# Fitting an antibody to a helix on a CRM domain

An exposed helix poses an awkward chemical problem. Its nonpolar side chains offer surface to bury, but they sit among charged ones that are costly to strip of water. The site here, on a CRM domain-containing protein, is just such a mixture of alanines, leucine, histidine and acidic residues, and the binder is an antibody Fv.

Target sequence: MLSREKKSLRQIAHHLDSVILVGDQGVTSGVELETERALKDHELIKVKISISDREARDLAAHALAATCHAEIVQRIGRVFVFYRENPKANPKLSNVKRFA

Starting Fv: VH: QVQLVQSGGEVKKPGASVKVSCKASGYTFTNFNISWVRQAPGQGLEWMGWINPNNGNTNYEQKFQGRVTMTTDTSTGTAYMELRSLTSDDTAVYYCARDYKVLKNTILYFGMGVWGQGTTVTVSS VL: DIQLTQSPDSLAVSLGERATINCKSSQSLLSEKFNKNFLAWYQQKPGQPPKLLIYWADIRFSGVPDRFSGSGSGTDFTLTISSLQAEDVAVYYCQQLYSSSYTFGGGTKVDIK

Structure prediction before any mutation:
Amino acid sequence: MLSREKKSLRQIAHHLDSVILVGDQGVTSGVELETERALKDHELIKVKISISDREARDLAAHALAATCHAEIVQRIGRVFVFYRENPKANPKLSNVKRFA
Amino acid sequence: QVQLVQSGGEVKKPGASVKVSCKASGYTFTNFNISWVRQAPGQGLEWMGWINPNNGNTNYEQKFQGRVTMTTDTSTGTAYMELRSLTSDDTAVYYCARDYKVLKNTILYFGMGVWGQGTTVTVSS
Amino acid sequence: DIQLTQSPDSLAVSLGERATINCKSSQSLLSEKFNKNFLAWYQQKPGQPPKLLIYWADIRFSGVPDRFSGSGSGTDFTLTISSLQAEDVAVYYCQQLYSSSYTFGGGTKVDIK
């Protein structure tokens, strides 16, 4: 993904609330399923990872993104912005389409 | 601060055993595997195996099967590696390292991000 | 077993110049399920434990300077130090984590010319 595309996505993401929470148990199957559904519907989401160990937090973010075939376009502290394009996404649910 | 602090160096005779400890701090001990890696003088790195502190499962490199035992004490956050039937070829620095493994349906191998300081084991007659 | 061959065995590079280290695997390290190569790079200075630099072939580990980068896929991988600094004198190792038996490369020693 080009840097210009990431900048556009970051500006949209600024206005979003976190919709996925990853706790101390890390990337569970429940978190994976919730993240998959959120990406399918919204394409661009915020994931908050409350693991206190910074290195473990970063690894969990990359693990979740890889499992869901998403790209991490921004990181602010414990919040990670995930993106996965869905051409068939409902325009009323897609954060990329409804805030464009 | 995430740390792994190992026990002190040891001198052993051939045929003896050695048990090296690795005290973890600064993180939830059961969330990560512990790998053991050794390095003979002037040589490269050799992976020996890992242990999952959450369930006690181990995976040993074939070369060490039957000679190595890896254990943990979750109440103290300490990993142990015992190597039996020592020979001079076992003279090395032994490292413990934190190895990240995501639970359940996601097993992704990242490498070893936190290492102990090393324990020198010298096997001489 | 997966064999890793590093080249060169040693390398001398002037300060501020680029250092390039290669690692070749006897079989593919690409997980098609995750589209990630399970290869890591480590730096080891004399008398110190190894330090993780790169994981999944191209992702910098936390706290690693930007001058370190990894590339490659499948069987051929490269570690690049874009502008060598005095503190980068070390031995560098690749490691595969694709199989259940983790294998290290033989190492590449980097010195200042």

Every structure and every effect on binding described here comes from computation, not experiment. Antibody residues are marked HC (heavy chain) or LC (light chain) and numbered sequentially along each chain.

In the starting model, HC R98 forms salt bridges with target D53 and E55. HC Y100, L108 and F110, also in CDR-H3, cover target A56, L59 and A63, while the light chain follows the helix from target E55 to T67. Each mutant is made from the best design so far, the incumbent, and compared with it.

## 1. HC T106→Y

The prediction for HC T106→Y is little or no change in affinity. The threonine, in CDR-H3, hydrogen-bonds to target E32, whereas the tyrosine only grazes it. That bond apparently contributes little, perhaps because water satisfies the carboxylate just as well. The starting design remains the incumbent.

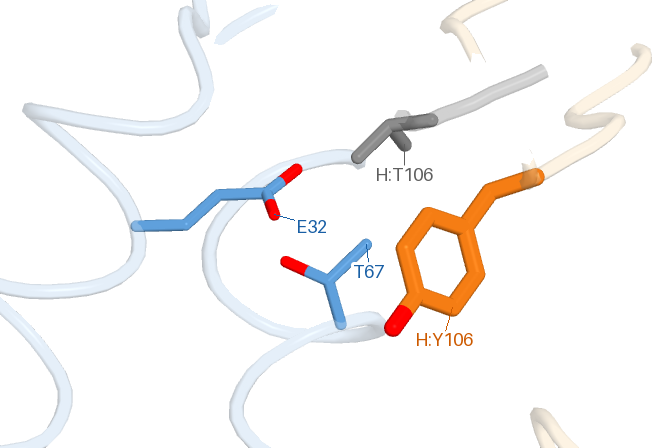
HC T106→Y near target E32 and T67, with the old side chain in gray, the new one in orange and target residues in blue. In every panel, a dashed line is a polar contact in that particular model; a bond that most other predictions lack is treated as absent in the text.

## 2. LC F34→M

The sequence containing LC F34→M is predicted to bind about as tightly as before. In CDR-L1, the phenylalanine rests on target T67, and the methionine settles on target A66 instead. Elsewhere, HC V102 gains contact with target A60 and HC T106 loses its bond to target E32. It looks like an even trade of nonpolar contacts, and it is not kept.

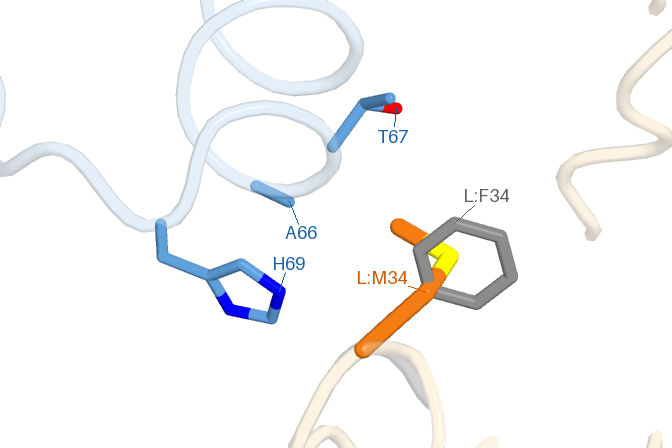
LC F34→M beside target A66, T67 and H69.

## 3. HC Y100→E

The HC Y100→E variant's computed affinity sinks far below the incumbent's. The tyrosine lies against target A56 and L59, and with glutamate the antibody finds no reliable binding position. A likely reason is that a broad ring gives way to a negative charge, facing nonpolar residues on an already acidic helix. The tyrosine stays.

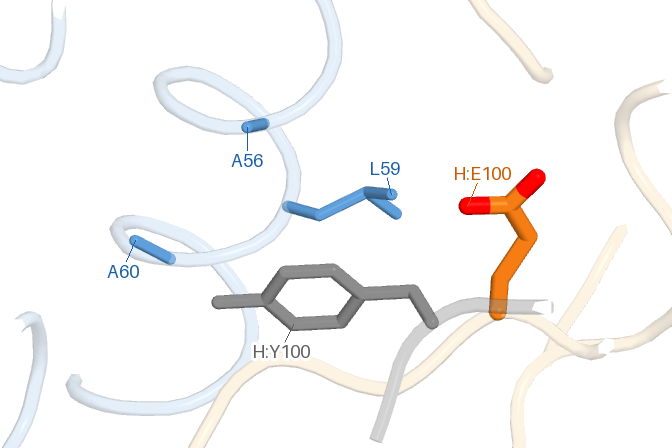
HC Y100→E with target A56, L59 and A60.

## 4. LC K33→T

The LC K33→T variant is predicted to associate far less readily than the incumbent. This CDR-L1 lysine only brushes target H69, yet the mutant cannot be placed on the target with confidence. So light a contact does not explain the loss, though the positive charge may help at a distance. The lysine is retained.

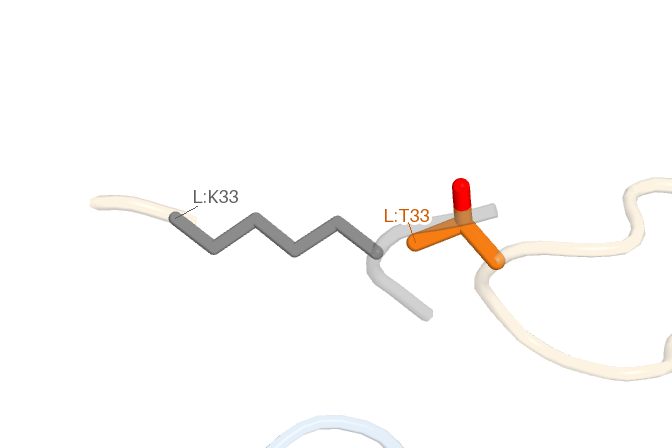
LC K33→T, with no target residue close enough to be drawn.

## 5. LC S62→A

If the binder acquires LC S62→A, the complex is expected to be about as stable as before. The serine, in CDR-L2, skims target R54, E55 and D58, and the alanine still skims target R54 and E55, so the hydroxyl seems dispensable. The bond from HC T106 to target E32 again disappears without evident cost. The incumbent is unchanged.

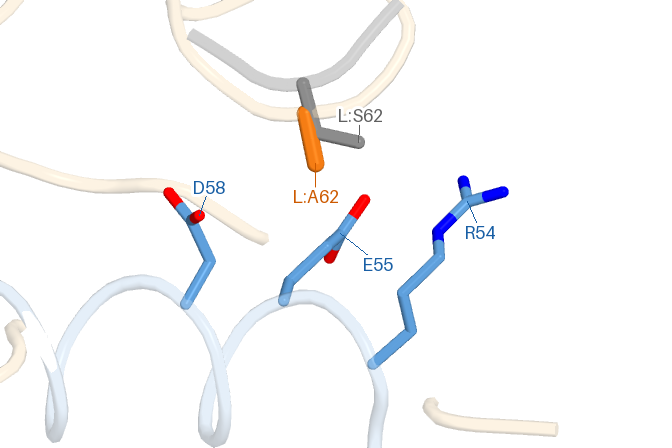
LC S62→A near target R54, E55 and D58.

## 6. LC Y55→F

The prediction for LC Y55→F is a gain in affinity. This framework tyrosine sits against target L59, and the phenylalanine reaches target H62 as well. CDR-H3 adjusts too, with HC L103 picking up target A63 and HC V102 letting go of target V27.

Removing the hydroxyl plausibly lets the ring settle against the helix without burying a polar group. This mutant becomes the incumbent.

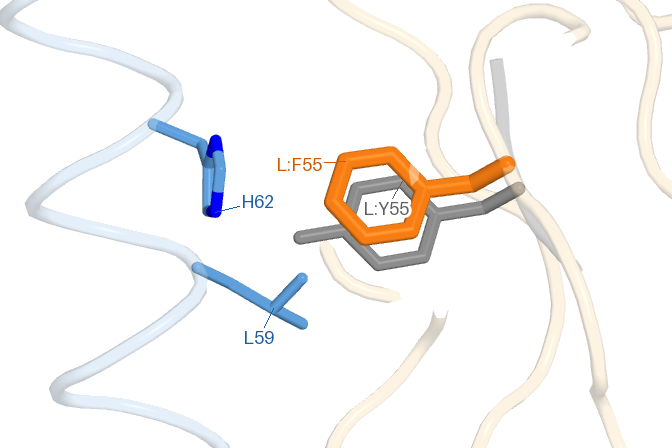
LC Y55→F beside target L59 and H62.

## 7. HC F110→N / LC F61→I

The sequence containing HC F110→N / LC F61→I is predicted to bind far more loosely. In the incumbent, HC F110 covers target L59 and A63, while LC F61, in CDR-L2, covers target E55 and L59. The mutant has no dependable docked structure. A small polar amide seems a poor match for leucine and alanine, but either substitution could contribute, and both are dropped.

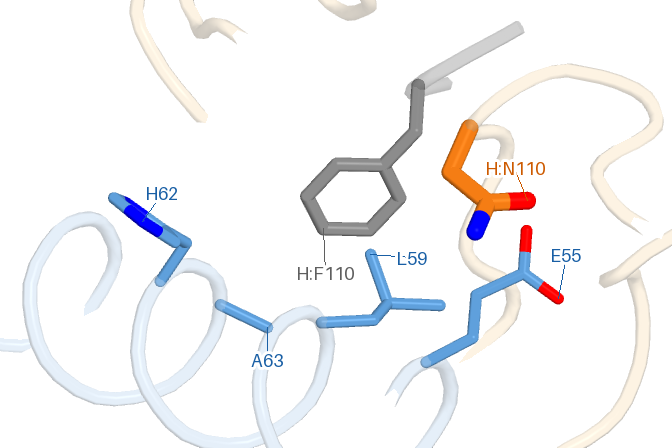
HC F110→N with target E55, L59, H62 and A63.

## 8. HC N31→R / LC F61→N

The modelled affinity of HC N31→R / LC F61→N falls far below the incumbent's. HC N31, in CDR-H1, lies just within reach of target D24, whereas the arginine leans on target D53. LC N61 keeps none of the phenylalanine's contact with target E55 and L59. The whole antibody also docks differently, so these shifts cannot be read as purely local effects. Neither substitution is kept.

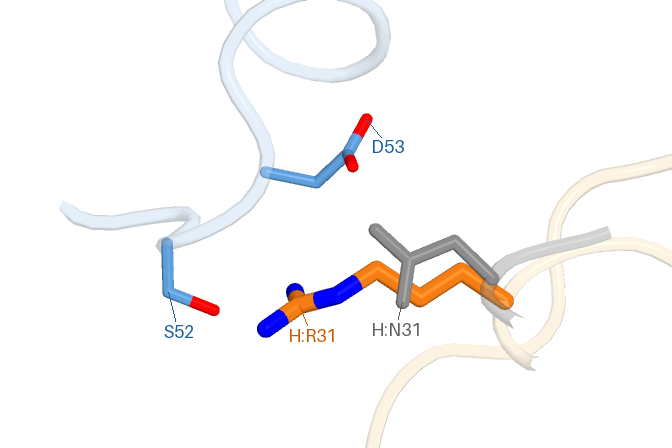
HC N31→R near target S52 and D53, with the old binder laid onto the new pose.

## 9. HC R98→L / HC L103→M

The HC R98→L / HC L103→M variant is expected to associate less readily than the incumbent. Leucine cannot replace the arginine's salt bridges to target D53 and E55, and it finds no lasting contact of its own. The binding orientation changes, and HC 103 moves from target V27 and A63 to target D53 and A56. Losing the charged anchor may permit that move, although the pair leaves the cause open. The incumbent stands.

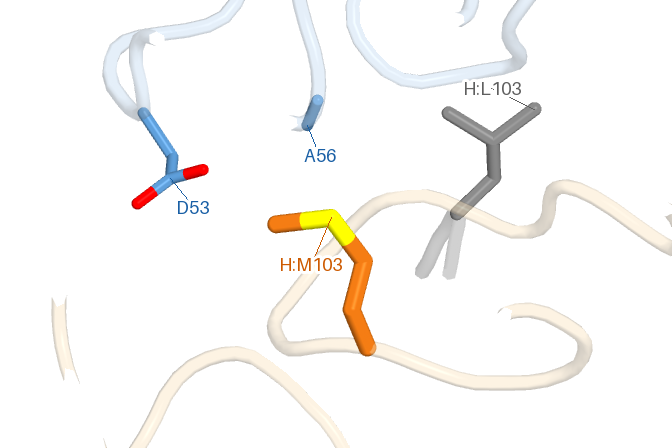
HC L103→M near target D53 and A56, with the old binder superimposed on the new pose.

## 10. HC Y109→A

With HC Y109→A in the binder, the complex is predicted to be more stable. Neither tyrosine nor alanine touches the target consistently, so contacts do not explain the gain. The position lies between HC L108 and F110, which both meet the helix, and a smaller side chain might help CDR-H3 present them. The substitution joins LC Y55→F in the incumbent.

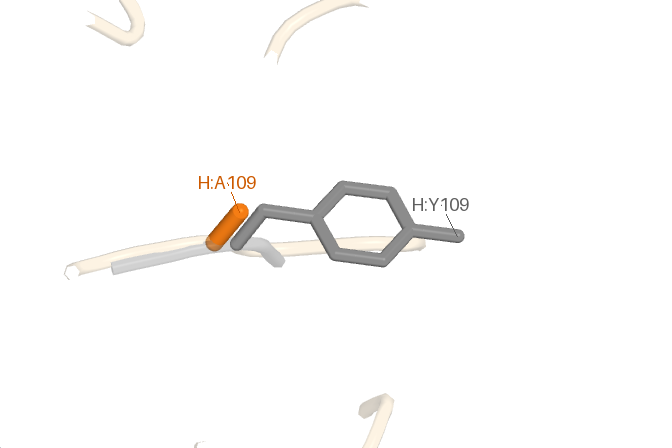
HC Y109→A, with no target residue near enough to appear.

## 11. HC L108→I / HC F110→W

The prediction for HC L108→I / HC F110→W is a loss of affinity. Isoleucine preserves the leucine's contact with target A63. HC F110 now spans target L59, H62 and A63, but tryptophan holds only target L59. The larger ring thus covers less of the helix and may fit it poorly, though isoleucine's branching could matter too. Both are set aside.

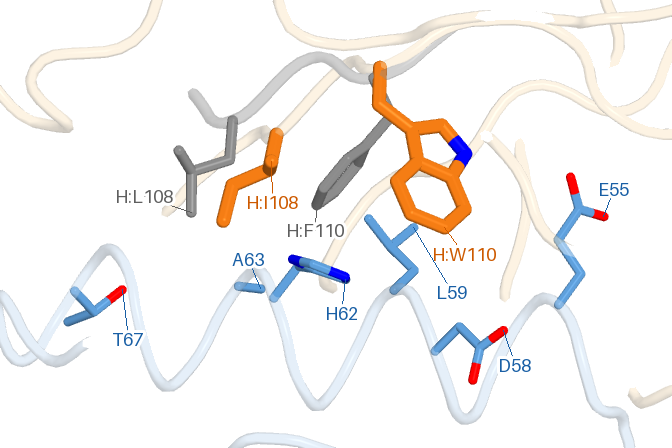
HC L108→I / HC F110→W with target E55, D58, L59, H62, A63 and T67.

## 12. LC W56→T

The sequence containing LC W56→T is computed to bind more loosely. The CDR-L2 tryptophan lies across target H62 and A66, while threonine makes no persistent contact. LC K36 picks up target A66, but that does not make up the difference. The broad indole probably supplies reach and buried surface that a short side chain cannot, and it stays.

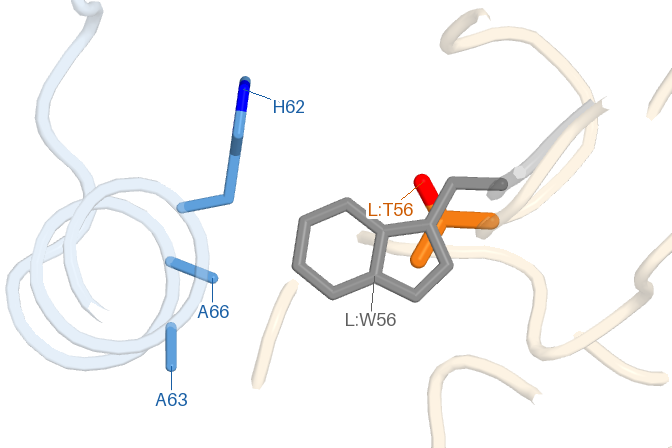
LC W56→T beside target H62, A63 and A66.

## 13. HC Y100→L / HC F110→Y

The predicted affinity of HC Y100→L / HC F110→Y drops below the incumbent's. HC L100 still meets target L59. HC Y110 keeps target L59 and A63 and adds hydrogen bonds to their backbone, but loses target H62. LC K36 gains target A66.

Helical backbone is largely hydrogen-bonded already, so the new bonds may not repay the cost of burying a hydroxyl. Losing the ring at HC 100 is another possible cause. The pair is not carried forward.

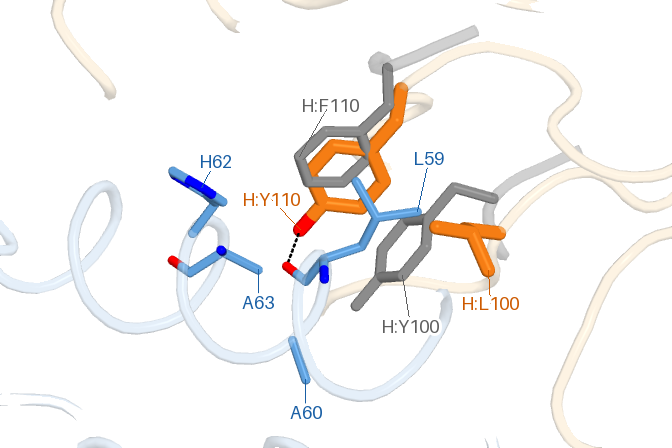
HC Y100→L / HC F110→Y with target L59, A60, H62 and A63.

## 14. LC F55→H / LC F61→V

The LC F55→H / LC F61→V variant is modelled as associating far less readily. The incumbent sets LC F55 against target L59 and H62 and LC F61 against target E55, while the mutant yields no trustworthy arrangement. Histidine restores polarity where removing a hydroxyl helps, which could be the problem, but its effect cannot be separated from the valine's. Both are discarded.

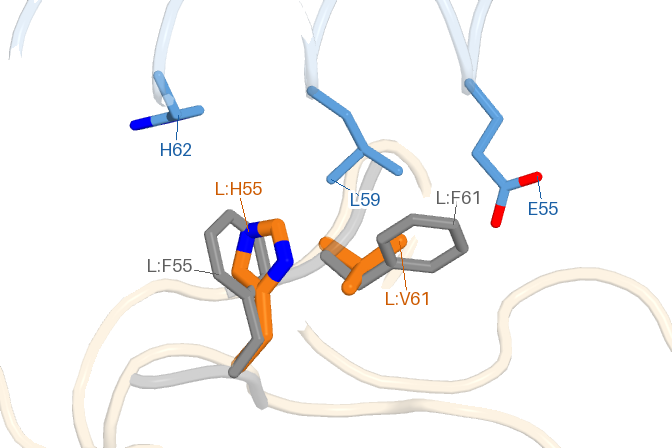
LC F55→H / LC F61→V near target E55, L59 and H62, with the variant laid onto the earlier design's pose.

## 15. HC R98→K / LC F55→W

If the binder takes on HC R98→K / LC F55→W, the complex is expected to be far less stable. Lysine keeps the salt bridge to target D53 but loses target E55, probably because its compact amine cannot span them as arginine's forked guanidinium does. Tryptophan still contacts target L59 and H62, although its bulk may carry a cost. These conservative-looking substitutions are not kept.

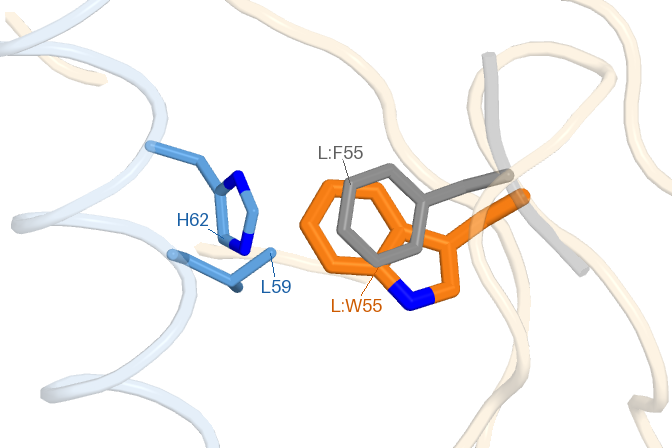
LC F55→W beside target L59 and H62.

## 16. HC R98→Q

The prediction for HC R98→Q is reduced affinity. The salt bridges to target D53 and E55 vanish, and glutamine forms nothing stable in their place. This substitution isolates the position, and it suggests that a neutral polar side chain is not enough for this acidic patch. The arginine remains.

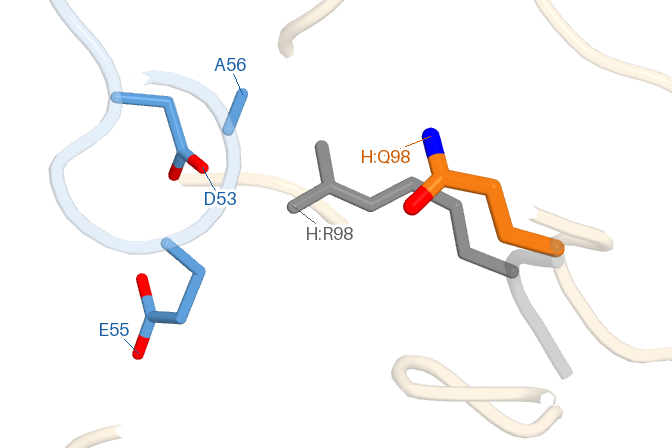
HC R98→Q with target D53, E55 and A56.

## 17. HC F110→L / LC F61→N

The sequence containing HC F110→L / LC F61→N is predicted to bind less tightly. Leucine holds target L59 but gives up target H62 and A63, and asparagine loses the contact LC F61 makes with target E55. Nonpolar character alone may not replace a flat ring at HC 110, though the light-chain change could share the blame. The incumbent holds.

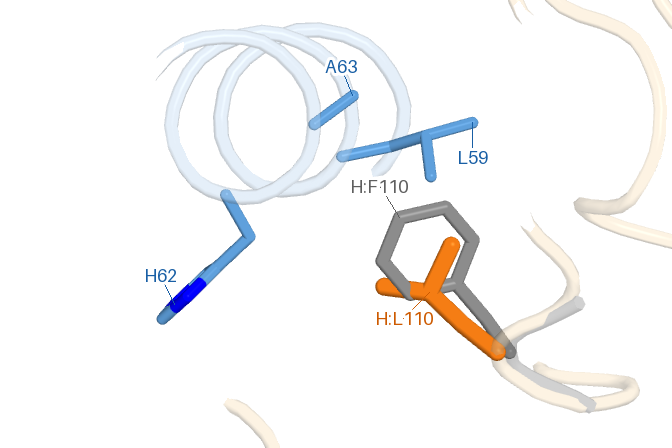
HC F110→L with target L59, H62 and A63.

## 18. HC N57→K / LC F61→L

The computed affinity of HC N57→K / LC F61→L rises above the incumbent's. HC 57, in CDR-H2, has no sustained target contact before or after, and the leucine only brushes target E55, against which the phenylalanine rests. The contacts therefore do not account for the gain. Extra positive charge might suit the acidic site, or leucine might sit more comfortably at its edge, but neither is tested alone. Both are carried forward.

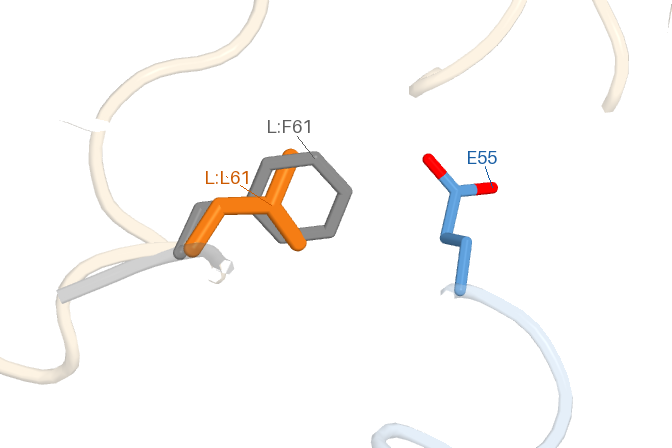
LC F61→L beside target E55.

## What this target wants from a binder

The best design combines LC Y55→F / HC Y109→A / HC N57→K / LC F61→L. It is predicted to bind far better than the start, and its interface is modelled with moderate confidence.

Final Fv: VH: QVQLVQSGGEVKKPGASVKVSCKASGYTFTNFNISWVRQAPGQGLEWMGWINPNNGKTNYEQKFQGRVTMTTDTSTGTAYMELRSLTSDDTAVYYCARDYKVLKNTILAFGMGVWGQGTTVTVSS VL: DIQLTQSPDSLAVSLGERATINCKSSQSLLSEKFNKNFLAWYQQKPGQPPKLLIFWADIRLSGVPDRFSGSGSGTDFTLTISSLQAEDVAVYYCQQLYSSSYTFGGGTKVDIK

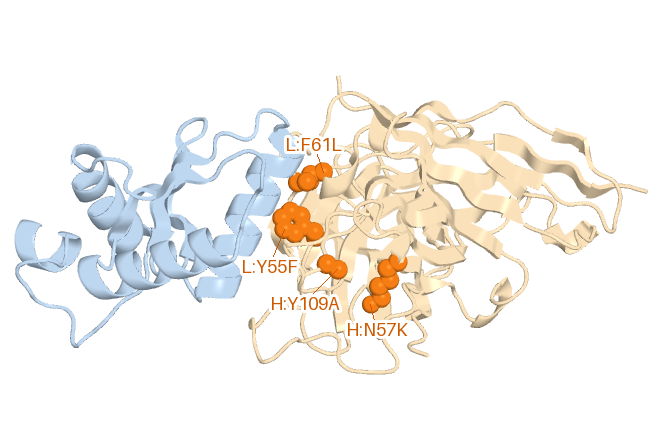
The whole final complex, with the target in pale blue, the binder in pale orange and the side chains that differ from the start as orange spheres.

The predictions favor aromatic cover along the helix and a charged anchor at its acidic end. Arginine at HC 98 is that anchor, pairing with target D53 and E55. Phenylalanine is preferred at LC 55, over target L59 and H62, and at HC 110, over target L59 and A63. HC Y100 covers target L59 and A60, and LC W56 covers target H62 and A66. Nonpolar neighbors complete the patch, including HC V102 and L108 on target A63 and HC L103 on target V27.

There is more freedom around this core. HC 106, LC 34 and LC 62 tolerate the substitutions tried, and the predictions favor alanine at HC 109 and the combination of HC K57 with LC L61, despite little direct contact.

They disfavor removing the charge at HC 98 or LC 33, placing an acid at HC 100, and shrinking LC W56 to threonine. Larger or more polar replacements for LC F55 and HC F110 also look unpromising, although most of that evidence comes from paired substitutions. On this helix, well-fitted rings appear to count for more than added hydrogen bonds.